# Design review: an antibody Fv against Group-specific protein

Target, Group-specific protein: MKVEIKVTFEYVDITRLGDIEQCSKPKTVRIQFDLTKEGSFLSGSFSIPFDEYKEMKYEDLINRIHEKTS

Starting Fv (chains H: and L:, each numbered sequentially): VH: QVQLVQSGAEVKKPGASVKVSCKAFGYTFTSDLIHWVRQAPGQGLEWVGWINPYNGKTNYAQKFQGRVTMTRDTSISTAYMELSRLRSDDTAVYYCARTDITEPQDDIWGQGTMVTVSS VL: DIQMTQSPSSVSASVGDRVTIACRASESIDMLLNWYQQRPGKAPQLLIYALFFLQSGVPSRFSGSGSGTDFTLTINSLQPEDFATYYCQQFLSSPFTFGGGTKLEIK

Folding the sequences together gives this model.
Amino acid sequence: MKVEIKVTFEYVDITRLGDIEQCSKPKTVRIQFDLTKEGSFLSGSFSIPFDEYKEMKYEDLINRIHEKTS
Amino acid sequence: QVQLVQSGAEVKKPGASVKVSCKAFGYTFTSDLIHWVRQAPGQGLEWVGWINPYNGKTNYAQKFQGRVTMTRDTSISTAYMELSRLRSDDTAVYYCARTDITEPQDDIWGQGTMVTVSS
Amino acid sequence: DIQMTQSPSSVSASVGDRVTIACRASESIDMLLNWYQQRPGKAPQLLIYALFFLQSGVPSRFSGSGSGTDFTLTINSLQPEDFATYYCQQFLSSPFTFGGGTKLEIK
Repeated sequence: MKVEIKVTFEYVDITRLGDIEQCSKPKTVRIQFDLTKEGSFLSGSFSIPFDEYKEMKYEDLINRIHEKTS
Repeated sequence: QVQLVQSGAEVKKPGASVKVSCKAFGYTFTSDLIHWVRQAPGQGLEWVGWINPYNGKTNYAQKFQGRVTMTRDTSISTAYMELSRLRSDDTAVYYCARTDITEPQDDIWGQGTMVTVSS
Repeated sequence: DIQMTQSPSSVSASVGDRVTIACRASESIDMLLNWYQQRPGKAPQLLIYALFFLQSGVPSRFSGSGSGTDFTLTINSLQPEDFATYYCQQFLSSPFTFGGGTKLEIK
């Protein structure tokens, strides 16, 4: 089983490109994933609050993906 | 085809100014910040600042406040960094980089511009 | 400003060795850290983004780990092409500071 992940950090609307000086951290993290298993493919996405994401280990993220796909 | 192409090497005397250009190809120039990073010979990377090409807003490291000006011309997809009152310790390679804090994997660097300041 | 401290400043190693490079932030950066590889005479290239994720084309012998203020780049089974200088960078807040770099040299 192979997992490919893309991460998107989503800031408050006022900080899209412009006002990074305001020291805002992301509000949410969007996880996009592709699973490949013996010729089968599954893609999906979900969001995690950044305050939760920042406490996760990589294994926790992988386990979260498996939970959402089982 | 996504790339950043910088202007050529410069040799300057102390007290002069230099303006380095960074032309974007293959993407929407106004969609991402342009960062400027410098590297003195044999030294590490030093963040200078960024410009938002969409609205022209800038953010400079405190060390460069008052001496650096970053601008852009959206009609030719080009960012500029001007550094004034040059001193010998401004001798460095100056890089522009497209970096997106929302999708950090979308990272592209220019080839670098050597600026030599010698008396 | 958030200070990024790398150690060691240089390391000498052989092909096949395992190497670890440390990066410490002066305050918590909440996993918002990148690693760059720079070969002599070239621009830096993104190696690992957001602490864990390998950039496209980066071999699996590279990995990132850490949390809060203490971060590690690990290279398992060094290859000849891995001899370069490595930089960490935080992207939590401006100025987006780099570590001082770690030069990896062939023994």

All complexes described here are computer models, so every binding outcome is predicted rather than measured.

## 1. H:T102Q

H:T102, in CDR-H3, forms a backbone-to-backbone hydrogen bond with target F9 and rests against target Y11. With glutamine there, predicted affinity rises, and this candidate becomes the baseline. H:Q102 keeps both contacts and adds target I14. Its longer, flexible side chain probably reaches more of the target's loop without disturbing the backbone pairing.

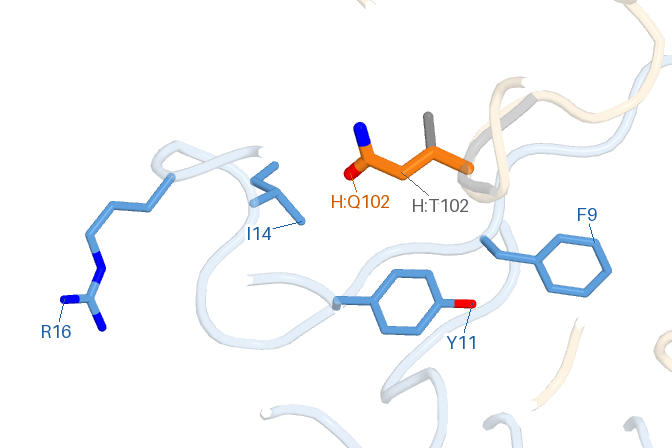
H:T102Q with target F9, Y11, I14 and R16, showing the old side chain in gray, the new one in orange and target residues in blue. The close-ups each come from a single predicted structure, whose polar contacts are dashed; the description keeps to bonds found in a majority of the models.

## 2. L:Y49K

Lysine replaces L:Y49, a framework residue that hydrogen-bonds to the backbone of target I5. Predicted affinity falls sharply, and the tyrosine stays. The complex cannot be modeled reliably, so the new contacts are unknown. A flexible, charged side chain is plausibly a poor replacement for an aromatic ring and hydroxyl beside this strand.

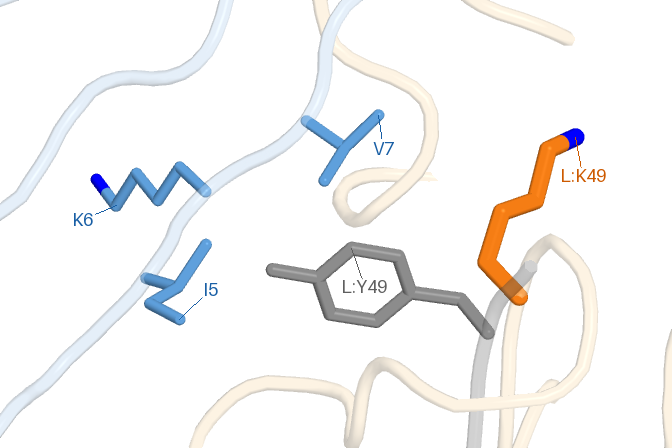
L:Y49K with target I5, K6 and V7.

## 3. H:E103M

In CDR-H3, H:E103 makes a salt bridge with target K6 and lies against T8. Methionine is predicted to be neutral and is not adopted. It retains the T8 contact, but the salt bridge goes, as does the contact between H:Q105 and K6. The charge pair seems to contribute little, as is common when water competes for both partners.

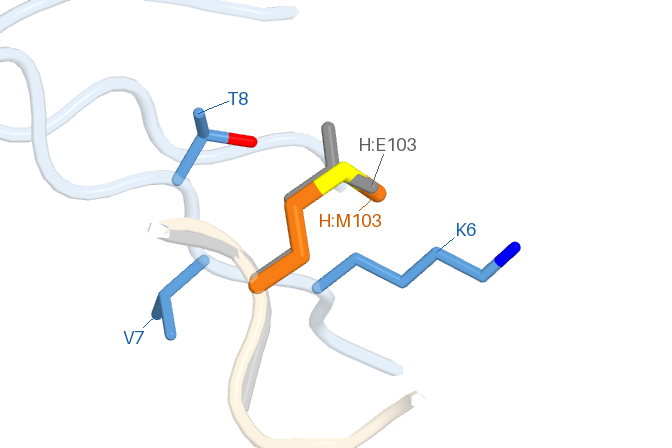
H:E103M beside target K6, V7 and T8.

## 4. H:T30L, L:F91L and L:S94P

H:T30 in CDR-H1 grazes target L17. In CDR-L3, L:F91 sits against target F9, while L:S94 has no lasting contact. The three substitutions together are predicted to be deleterious, and the baseline stands.

None of the new residues holds a target contact, and H:Q105 loses its hydrogen bond to the backbone of target V7. Lost aromatic packing on F9 is a likely contributor, although the effects cannot be separated and proline could also alter the loop.

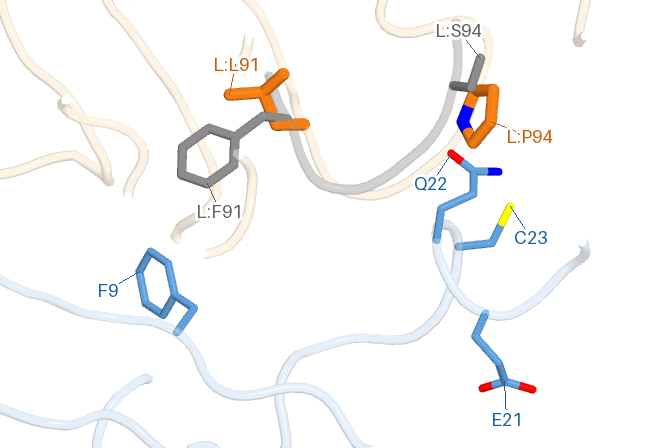
L:S94P and L:F91L with target F9, E21, Q22 and C23.

## 5. H:D32M

This candidate puts methionine in place of H:D32, a CDR-H1 residue that only brushes target L17. Predicted affinity is essentially unchanged, so the baseline is kept. Methionine's contact with L17 is just as marginal, suggesting that the position is too peripheral for its hydrophobic side chain to bury much surface.

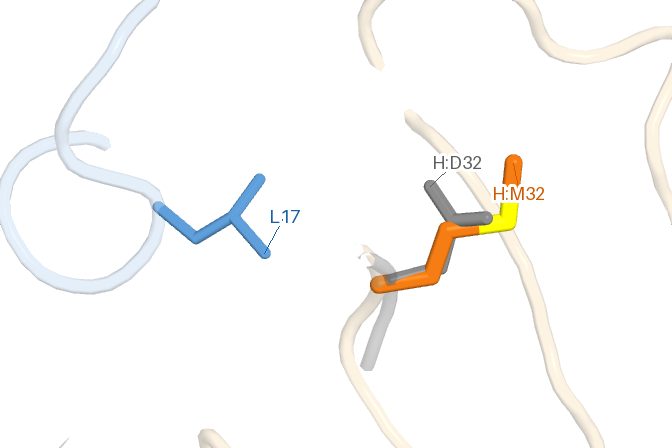
H:D32M and target L17.

## 6. H:K57R

H:K57 in CDR-H2 forms salt bridges with target D19 and E21. The change to arginine is predicted to be neutral and is not carried forward. Although still positive, H:R57 makes neither bridge and only skims D19. These charge pairs with the target's loop appear to add little net stability.

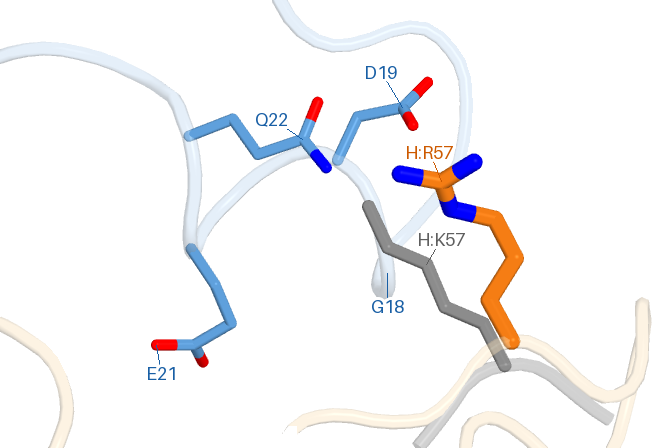
H:K57R with target G18, D19, E21 and Q22.

## 7. H:N52M

Methionine replaces H:N52, which lies against target L17 and G18 from CDR-H2. Predicted affinity holds level, and asparagine is retained. H:M52 contacts only G18, while H:I101 picks up L17. Packing seems to be redistributed without an overall gain.

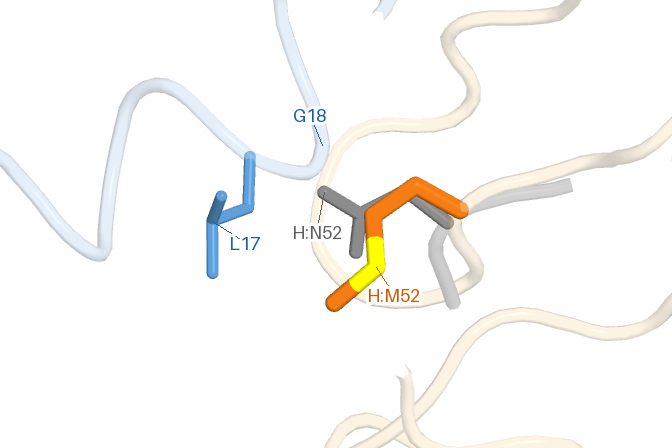
H:N52M beside target L17 and G18.

## 8. H:S31D

H:S31 in CDR-H1 has only a glancing contact with target L17. Aspartate here is predicted to be neutral, leaving the baseline as it is. H:D31 does form a salt bridge with target R16, but the cost of stripping water from the two charges may cancel their attraction.

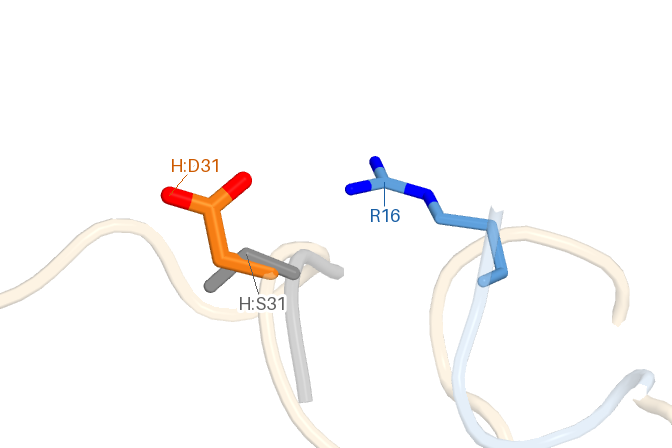
H:S31D and target R16.

## 9. L:F91Y

This substitution adds a hydroxyl to L:F91, the CDR-L3 ring that meets target F9. Predicted affinity falls, and phenylalanine stays. The tyrosine makes only slight contact with F9. Its hydroxyl probably fits poorly in this nonpolar spot and shifts the ring. The result agrees with candidate 4, where leucine also gives up the F9 packing.

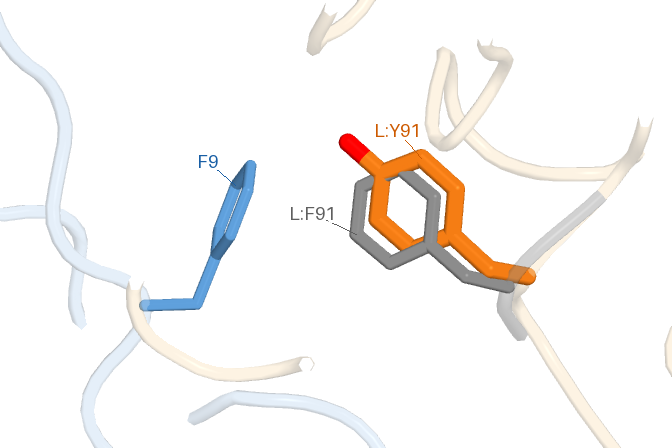
L:F91Y and target F9.

## 10. H:Q102Y

Tyrosine replaces H:Q102, which pairs with the backbone of target F9 and contacts Y11 and I14. The substitution is predicted to be strongly deleterious, so glutamine remains. No dependable binding arrangement emerges to explain the loss. Since both threonine and glutamine are accommodated, a bulky, rigid ring may be too large to fit while the backbones stay paired.

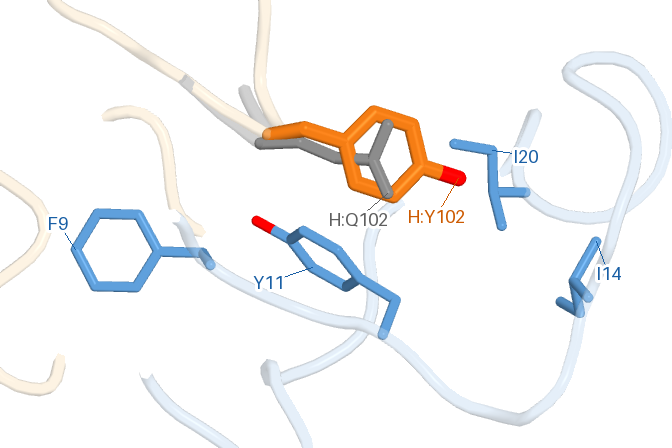
H:Q102Y with target F9, Y11, I14 and I20.

## 11. H:D32Y, L:F53V and L:P95R

H:D32 lightly touches target L17, L:F53 in CDR-L2 spans target I5, V7, Y58 and L61, and L:P95 in CDR-L3 has no persistent contact. With all three substituted, predicted affinity rises, and the set enters the baseline.

H:Y32 still only grazes L17, and L:R95 does not engage the target. L:V53 keeps I5 and V7 but gives up Y58 and L61. Nearby, L:Y49 gains a hydrogen bond to the backbone of target V7 and L:F52 reaches target Y53, while in the heavy chain H:E103 loses its salt bridge to K6. The smaller valine may let CDR-L2 settle closer, but no single substitution can be credited.

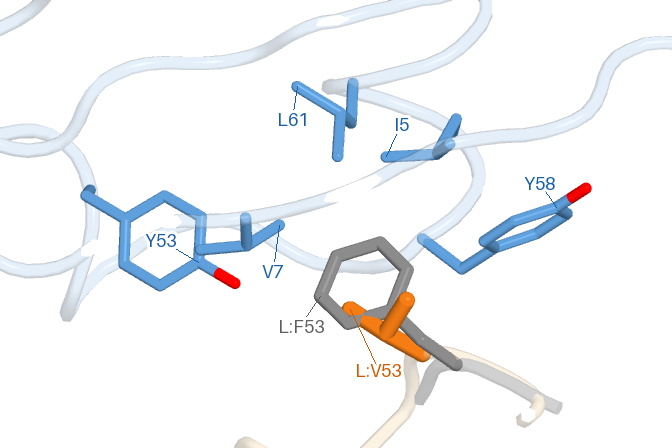
L:F53V with target I5, V7, Y53, Y58 and L61.

## 12. H:W50S, H:D100F and L:L92H

H:W50 in CDR-H2 rests on target G18, L:L92 in CDR-L3 lies along target K25, and H:D100 in CDR-H3 has no stable contact. Predicted affinity falls steeply for the combination, which is discarded.

H:S50 merely brushes target I20, and neither H:F100 nor L:H92 holds a contact. H:N59 now meets I20, but H:I101 loses it, and the salt bridge from L:D30 to target K25 breaks. Both chains appear to shift against the target's long loop, though the cause could be any of the three substitutions.

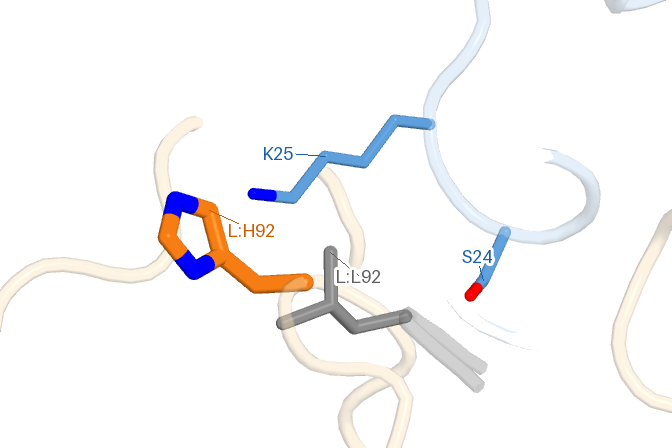
L:L92H beside target S24 and K25.

## 13. H:W50H

Here H:W50, which contacts target G18, changes alone to histidine. The effect is predicted to be neutral, and tryptophan is kept. The smaller ring scarcely reaches G18, but H:L33 gains that contact and may compensate. Tryptophan's full bulk thus seems unnecessary, although this does not show whether serine alone would be tolerated.

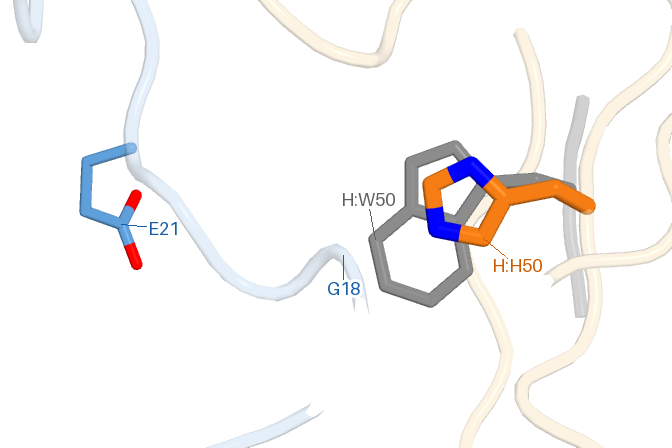
H:W50H with target G18 and E21.

## 14. L:L51G

Glycine replaces L:L51, a CDR-L2 residue with no consistent target contact. The substitution is predicted to be beneficial and joins the baseline.

L:G51 makes no contact either, but its neighbors gain several. L:A50 now packs against target Y53 and forms a backbone hydrogen bond to it, and L:F52 adds target M56. Removing the side chain probably relieves crowding or permits a backbone turn that leucine disfavors, letting the loop fit the target more closely.

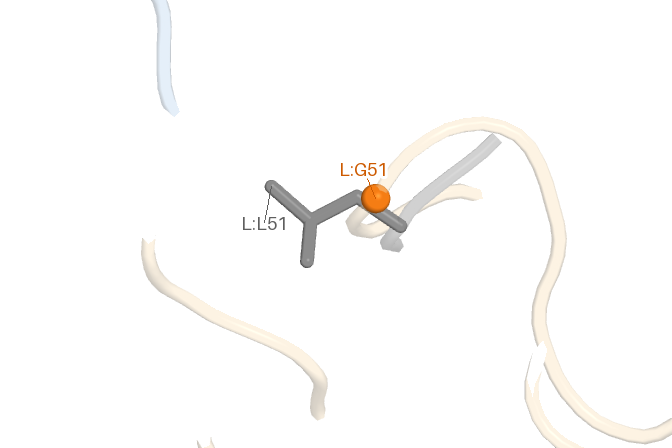
L:L51G, with no target residue near enough to be drawn.

## 15. H:I101V

H:I101 in CDR-H3 nestles against target Y11 and I20. Shortening it to valine leaves predicted affinity about the same, and isoleucine stays. H:V101 preserves both contacts, and L:L92 gains one with target C23. Either branched hydrophobic side chain appears sufficient for this patch.

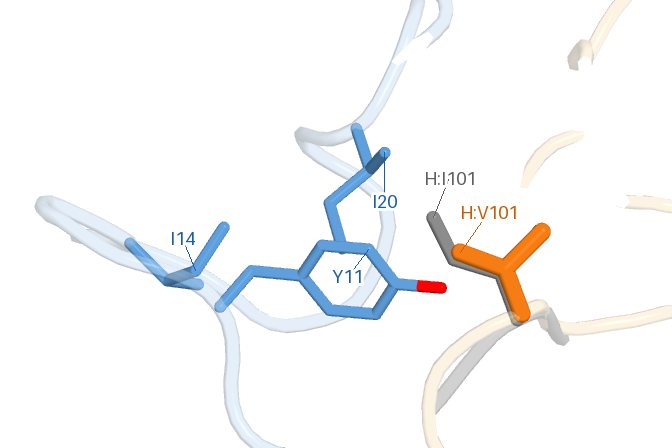
H:I101V with target Y11, I14 and I20.

## 16. L:L32V

From CDR-L1, L:L32 touches target F9, P26 and F50. Valine is predicted to be neutral and is not adopted. It keeps F9 and F50 but loses P26. Meanwhile, H:E103 gains target T8 and H:P104 loses F9. Nonpolar contact with the two rings may be what matters most at this position.

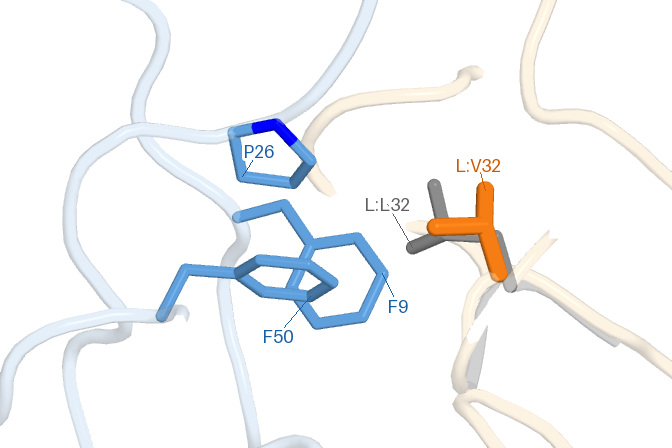
L:L32V with target F9, P26 and F50.

## The resulting design and what the target favors

The best design is candidate 14, which carries H:D32Y, H:T102Q, L:L51G, L:F53V and L:P95R. Its predicted affinity is far above that of the starting Fv, and its interface is modeled with moderate confidence.

Final Fv: VH: QVQLVQSGAEVKKPGASVKVSCKAFGYTFTSYLIHWVRQAPGQGLEWVGWINPYNGKTNYAQKFQGRVTMTRDTSISTAYMELSRLRSDDTAVYYCARTDIQEPQDDIWGQGTMVTVSS VL: DIQMTQSPSSVSASVGDRVTIACRASESIDMLLNWYQQRPGKAPQLLIYAGFVLQSGVPSRFSGSGSGTDFTLTINSLQPEDFATYYCQQFLSSRFTFGGGTKLEIK

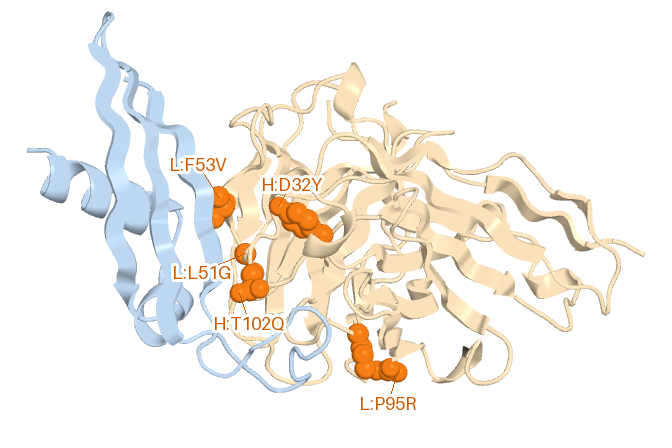
The final complex, with the target in pale blue, the binder in pale orange and side chains that differ from the start as orange spheres.

The predictions favor an interface centered on target F9. H:Q102 pairs with its backbone, while H:P104, L:L32, L:A50 and L:F91 pack around it. Glutamine is the best residue tried at H:102, and phenylalanine at L:91. Branched hydrophobic side chains suit L:32 and also H:101, which covers target Y11 and I20.

Around CDR-L2, the models favor tyrosine at L:49 to hydrogen-bond with the target's strand, and glycine at L:51. In that setting, L:F52 lies across target Y53, M56, K57, Y58 and L61. Valine at L:53 covers target I5 and V7, though its support comes only from a combined candidate.

Adding or removing salt bridges at H:31, H:57 or H:103 makes little predicted difference, and those from L:D30 to target K25 and K54 are untested in isolation. The predictions argue against lysine at L:49, tyrosine at H:102 or L:91, and the combinations in candidates 4 and 12, which disturb packing on target F9 and on the loop around target I20 and K25, respectively.